Designing a minibinder against an ABM domain-containing protein

The target is an ABM domain-containing protein from Pseudomonadota.

Target sequence: MKHLIVSYAIKPDLVEENARLIRAVFDELNAQSPKGLRYAALRDDNGRFVHIVEQADGAPGLEEHASFRAFQKSFGDRCSARPEVRELAIIGAYAMMQDAAEYPAAG

Starting minibinder: GKSLRELLKEAIETYKKIEKLGKEYKKAVEEDADEDEKEELEDKFDKYSRKFGILTWAINGWSDVEEEDKDEYARFQKARTKRIKIKKIVKALR

Predicted complex (target, then binder):
Amino acid sequence: MKHLIVSYAIKPDLVEENARLIRAVFDELNAQSPKGLRYAALRDDNGRFVHIVEQADGAPGLEEHASFRAFQKSFGDRCSARPEVRELAIIGAYAMMQDAAEYPAAG
Amino acid sequence: GKSLRELLKEAIETYKKIEKLGKEYKKAVEEDADEDEKEELEDKFDKYSRKFGILTWAINGWSDVEEEDKDEYARFQKARTKRIKIKKIVKALR
Repeated sequence: MKHLIVSYAIKPDLVEENARLIRAVFDELNAQSPKGLRYAALRDDNGRFVHIVEQADGAPGLEEHASFRAFQKSFGDRCSARPEVRELAIIGAYAMMQDAAEYPAAG
Repeated sequence: GKSLRELLKEAIETYKKIEKLGKEYKKAVEEDADEDEKEELEDKFDKYSRKFGILTWAINGWSDVEEEDKDEYARFQKARTKRIKIKKIVKALR
């Protein structure tokens, strides 16, 4: 299993719109609960975003979701630094990222 | 880093391999090929699908497409849509 990491920066006046588009992706994924996909998106205070994607071979990818395609539309126009993309192998992971069981449920 | 033209060339070449492998896989399934043959085609298909995904992230980060690259950019955008369809067909056959 491989992990993809994507890092880029967004123009200051478009940071919140970029975040909104990403949140829409997670709303769709949480509603559909697709198998074979693990995905996190993070941001810092300076307009940098990081996506960490783990996709099982043969599983549907993010591009099969309308919300992700909406995020990708005009993505380059929002960027102040183009994405750097790397494929990585896991060395280890421990209790990372949000777990729905550890946080208040939305509904 | 790579130029947009280099990225587009790689993405289109990668898409052509995905398309070919999807057709070969469909034929292999239809002809009841042995499991080793089908598994090899799946592994190759998955490899090129991952490569195409990486190239797509890089290409979509460009804001301005020069006039000389517009035709290949349009071919790439069509390839993205077609690849999604091919992946769904292959998944349904696996």

All structures and binding effects here are predictions from computer models of the interface, and none is a measurement.

Design 1. The substitution A58F lies in the binder's second helix, where the alanine only grazes target P83 and V85. Compared with the starting design, our first incumbent, it is predicted to preserve affinity. The phenylalanine rests against both residues and hydrogen bonds appear elsewhere, but binder W62 loses contact with target R82. These changes may cancel, and the incumbent stays.

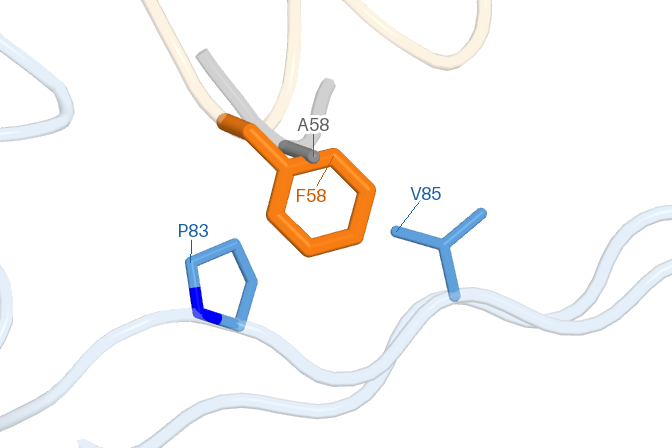
A58F near target P83 and V85, with the old side chain in gray, the new one in orange and target residues in blue. The close-ups each come from a single predicted structure, whose polar contacts are dashed; the text goes by what most predictions agree on, which may be fewer bonds.

Design 2. Next is D46S, in the same helix, where the aspartate lies against the like-charged target D57. This binder is predicted to bind as strongly as the incumbent, and is set aside. Serine keeps the contact without the charge, which suggests that the repulsion costs little.

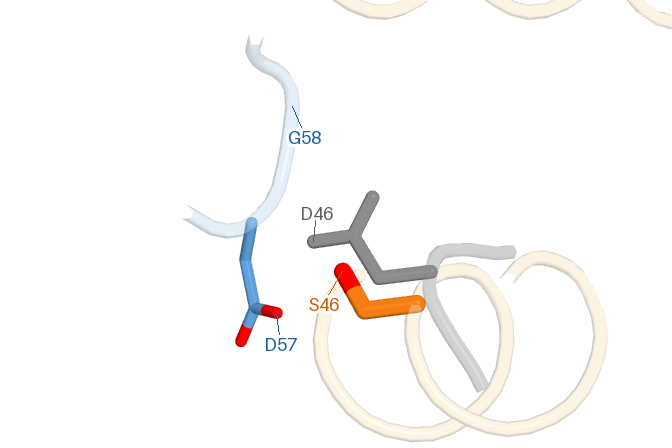
D46S beside target D57 and G58.

Design 3. R94I replaces the binder's last residue, an arginine that brushes target G58. When it is introduced, modelled binding is essentially unchanged. Isoleucine finds no steady contact, so the arginine probably contributes little. The incumbent stands.

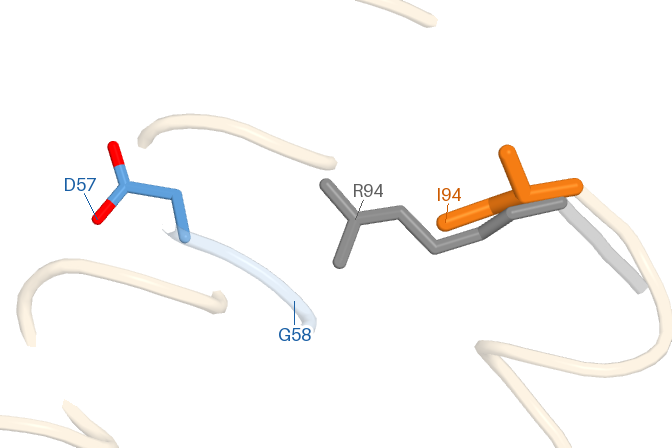
R94I with target D57 and G58.

Design 4. R94S puts a small polar residue in place of the same arginine near target G58. It is predicted to be neutral for binding and is not kept. Serine also makes no lasting contact. Elsewhere, contacts shift and binder R83 loses its salt bridge to target E63, without evident net cost.

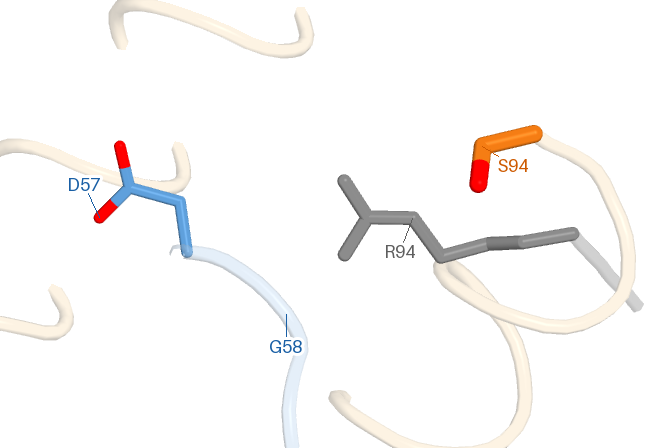
R94S with target D57 and G58.

Design 5. K88Q changes a lysine in the binder's third helix that just reaches target E64. The variant's predicted binding parallels that of the incumbent, which remains. Glutamine hydrogen-bonds to E64, but giving up a positive charge near an acid may offset that gain.

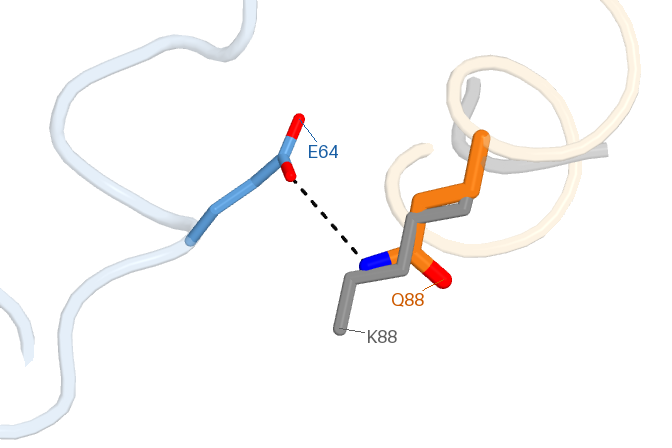
K88Q beside target E64.

Design 6. S63T alters a binder loop serine in light contact with target G76 and D77. As a result, predicted affinity is lost, and the substitution is dropped. Threonine sits against G76. Its branched side chain may fit this loop poorly, although the contacts show no clear cause.

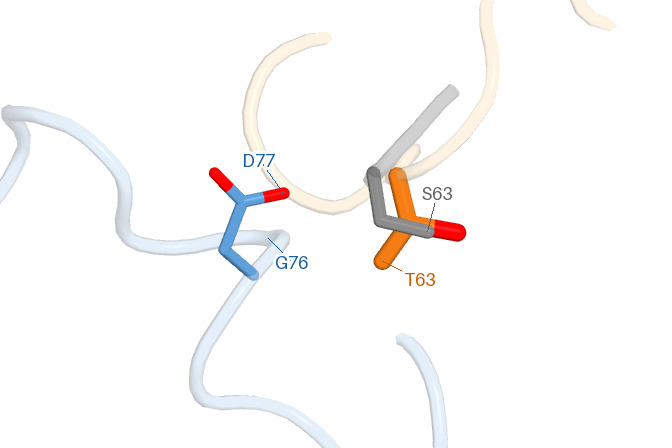
S63T next to target G76 and D77.

Design 7. W57E replaces a tryptophan in the second helix that nestles among target V6, H51, F68, F71 and F75. It is predicted to reduce affinity greatly and is discarded. The model cannot place this binder on the target with confidence. The likely reason is that a largely hydrophobic, aromatic pocket suits the broad indole ring, whereas glutamate would leave it underfilled and bury a charge.

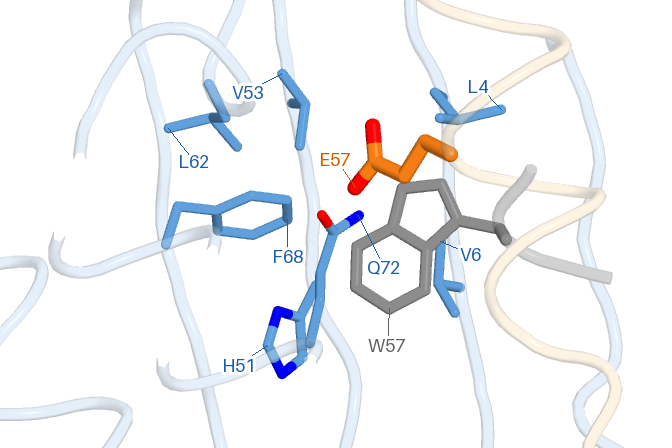
W57E among target L4, V6, H51, V53, L62, F68 and Q72.

Design 8. We turn to K91R, in the third helix, where the lysine lies against target P60. This binder is predicted to bind more strongly and becomes the incumbent. Arginine keeps the P60 contact, adds target G58 and forms a salt bridge with target E64. Binder I84 also meets E64, and binder K87 pairs with target E63. The longer side chain, with its broad charged tip, probably helps by spanning the target's loop and the neighboring acidic helix.

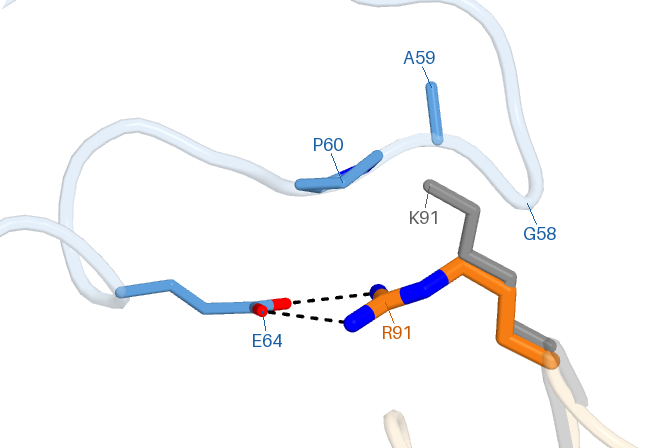
K91R with target G58, A59, P60 and E64.

Design 9. R50F replaces an arginine in the second helix that forms a salt bridge with target D57. When it is introduced, predicted binding improves, and the new incumbent carries both K91R and R50F. The ring lies across target strand residues K2, H3, L4 and E87, while binder K87 gains a hydrogen bond to the backbone of target A59. Covering L4 and the nonpolar parts of its neighbors is apparently worth more than the lost ion pair.

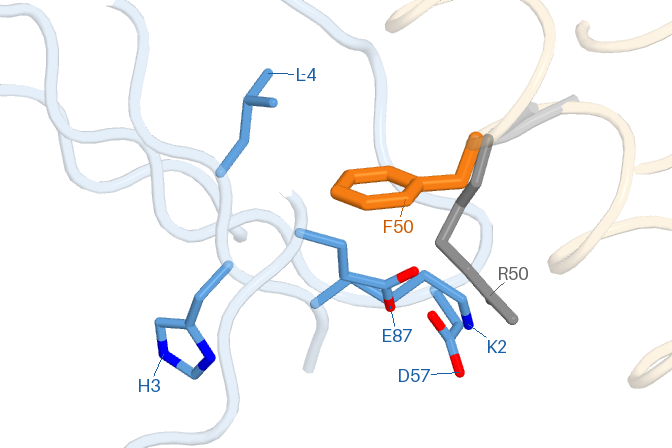
R50F with target K2, H3, L4, D57 and E87.

Design 10. N60Y changes an asparagine in the second helix that hydrogen-bonds to target Q72 and, backbone to backbone, to target G76. It is predicted to be neutral and is not carried forward. Tyrosine keeps the backbone bond and leans against Q72, so its surface contact may compensate for the missing side-chain bond.

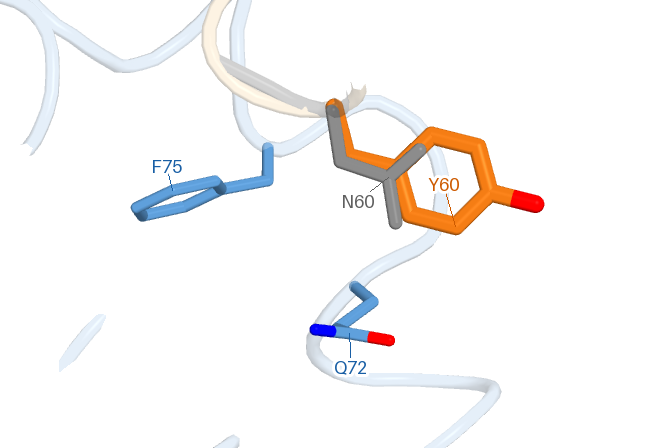
N60Y near target Q72 and F75.

Design 11. W62F shrinks a binder loop residue that rests on target R82. The variant's modelled binding matches that of the incumbent, which stays. Phenylalanine makes the same contact, suggesting that either aromatic ring can serve against this arginine.

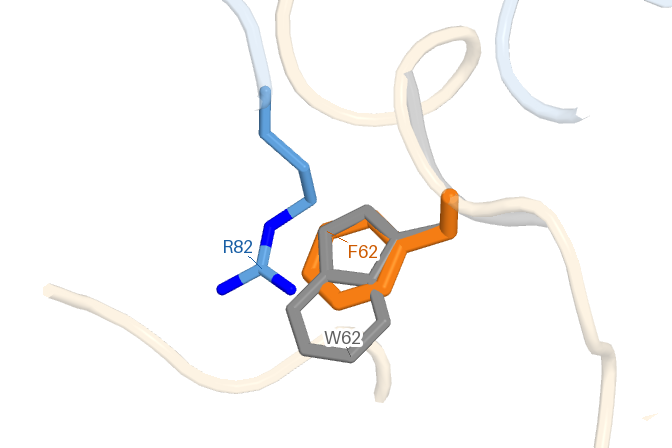
W62F beside target R82.

Design 12. S63A removes the hydroxyl from the binder's loop serine, which now lies against target D77. Predicted affinity is neither gained nor lost, so serine stays. Alanine only skims target G76 and D77. Taken with threonine, this suggests that small size matters more here than a hydroxyl.

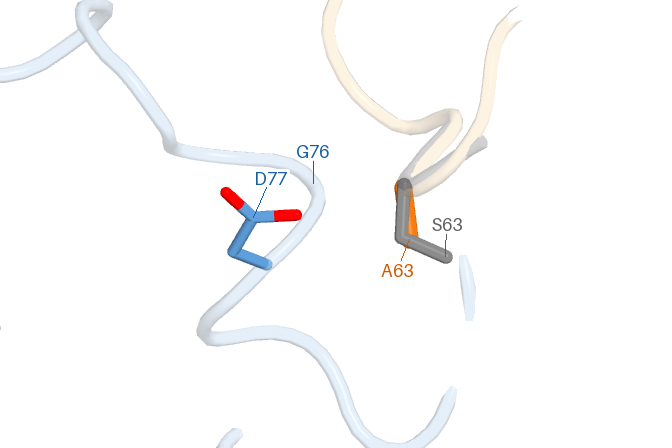
S63A next to target G76 and D77.

Design 13. R83H replaces an arginine in the third helix that is salt-bridged to target E63. It is predicted to preserve affinity and is set aside. Histidine makes no steady contact, but binder K87 gains a salt bridge to target E64, and binder R91 a hydrogen bond to the G58 backbone. These neighbors may make up for the loss.

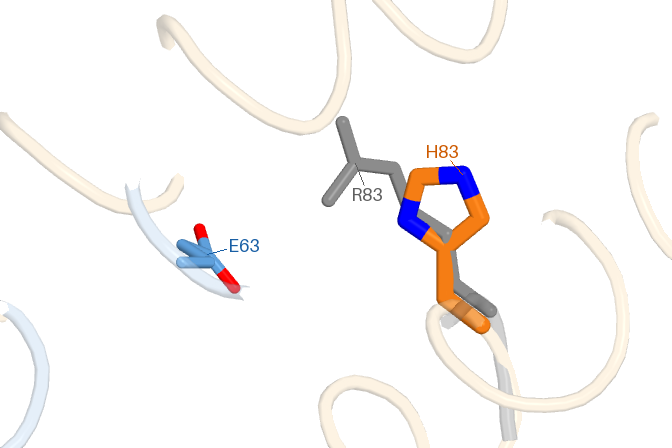
R83H near target E63.

Design 14. D46A returns to the binder aspartate that lies against target D57. This binder is expected to bind as strongly as the incumbent, which is retained. Alanine keeps the contact, though binder D43 now approaches the same acid. As with serine, removing the charge at position 46 brings no evident benefit.

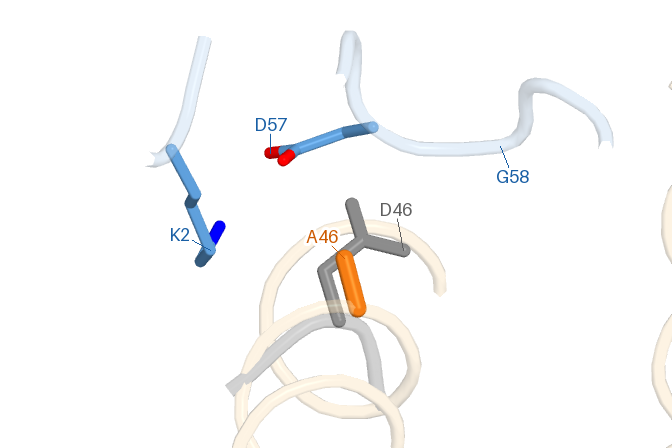
D46A with target K2, D57 and G58.

Design 15. N60W replaces the binder asparagine that hydrogen-bonds to target Q72 and G76. When it is introduced, predicted binding weakens, and it is dropped. Tryptophan lies against Q72 and keeps the backbone bond, just as tyrosine does, so the contacts do not explain the difference. The larger ring may be harder to accommodate.

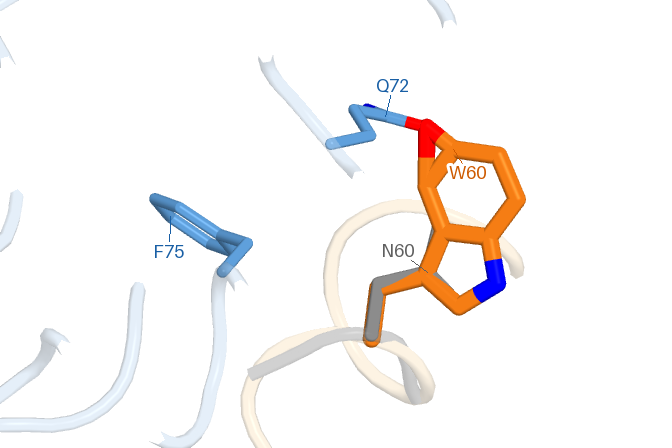
N60W near target Q72 and F75.

Design 16. K87R changes a lysine in the third helix that pairs with target E63 and hydrogen-bonds to the backbone of target A59. It is predicted to be neutral, and lysine stays. Arginine keeps the A59 bond and pairs with target E64 instead, apparently an even exchange.

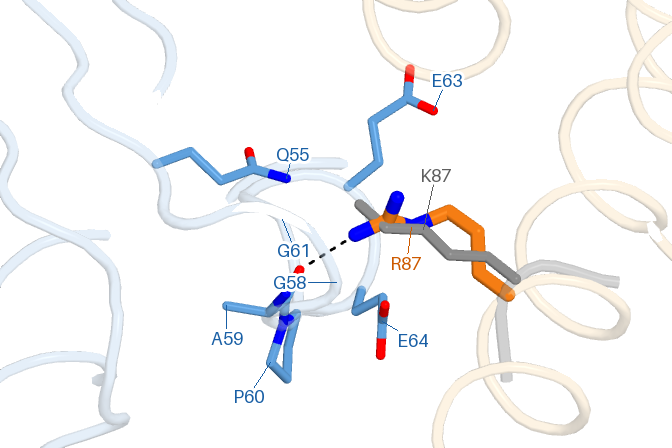
K87R with target Q55, G58, A59, P60, G61, E63 and E64.

Design 17. K47V replaces a lysine in the second helix that brushes target K2. The variant's predicted binding parallels the incumbent's, and it is not adopted. Valine makes equally slight contact, so this position probably lies at the margin of the interface.

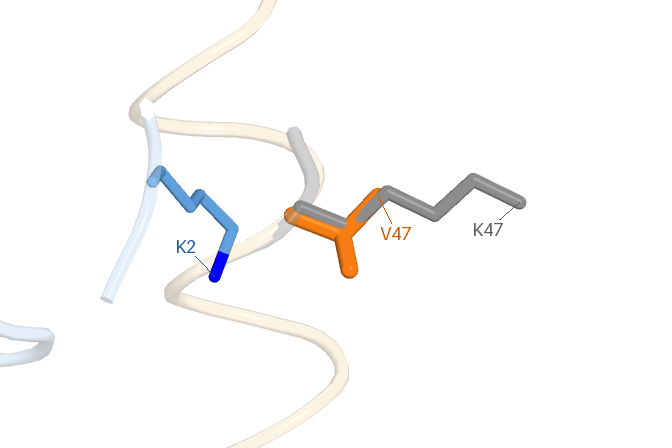
K47V near target K2.

The best design overall is design 9, which carries K91R and R50F. It is predicted to bind far better than the starting design, and its interface is modelled with confidence.

Final minibinder: GKSLRELLKEAIETYKKIEKLGKEYKKAVEEDADEDEKEELEDKFDKYSFKFGILTWAINGWSDVEEEDKDEYARFQKARTKRIKIKKIVRALR

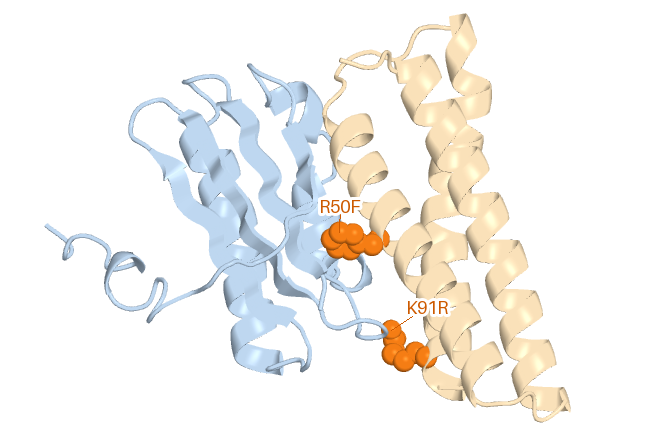
The final complex, with the target in pale blue, the binder in pale orange and the side chains that differ from the start as orange spheres.

What does this target want from a binder? The predictions favor a hydrophobic face on the second helix: W57 in the pocket lined by target V6, H51, F68, F71, F75 and V85, I54 against V85, and phenylalanine at position 50 over target K2, H3, L4 and E87. On the third helix they favor positive charge facing target E63 and E64, especially an arginine at position 91 that also reaches target P60. Binder position 87 accepts lysine or arginine, and the salt bridge from position 83 appears dispensable.

Around this core, the models accept asparagine or tyrosine at binder position 60, tryptophan or phenylalanine at 62, and serine or alanine at 63. The substitutions tried at 46, 47, 58, 88 and 94 make little predicted difference. The predictions argue against threonine at 63, tryptophan at 60 and, above all, exchanging the binder's W57 for an acidic side chain.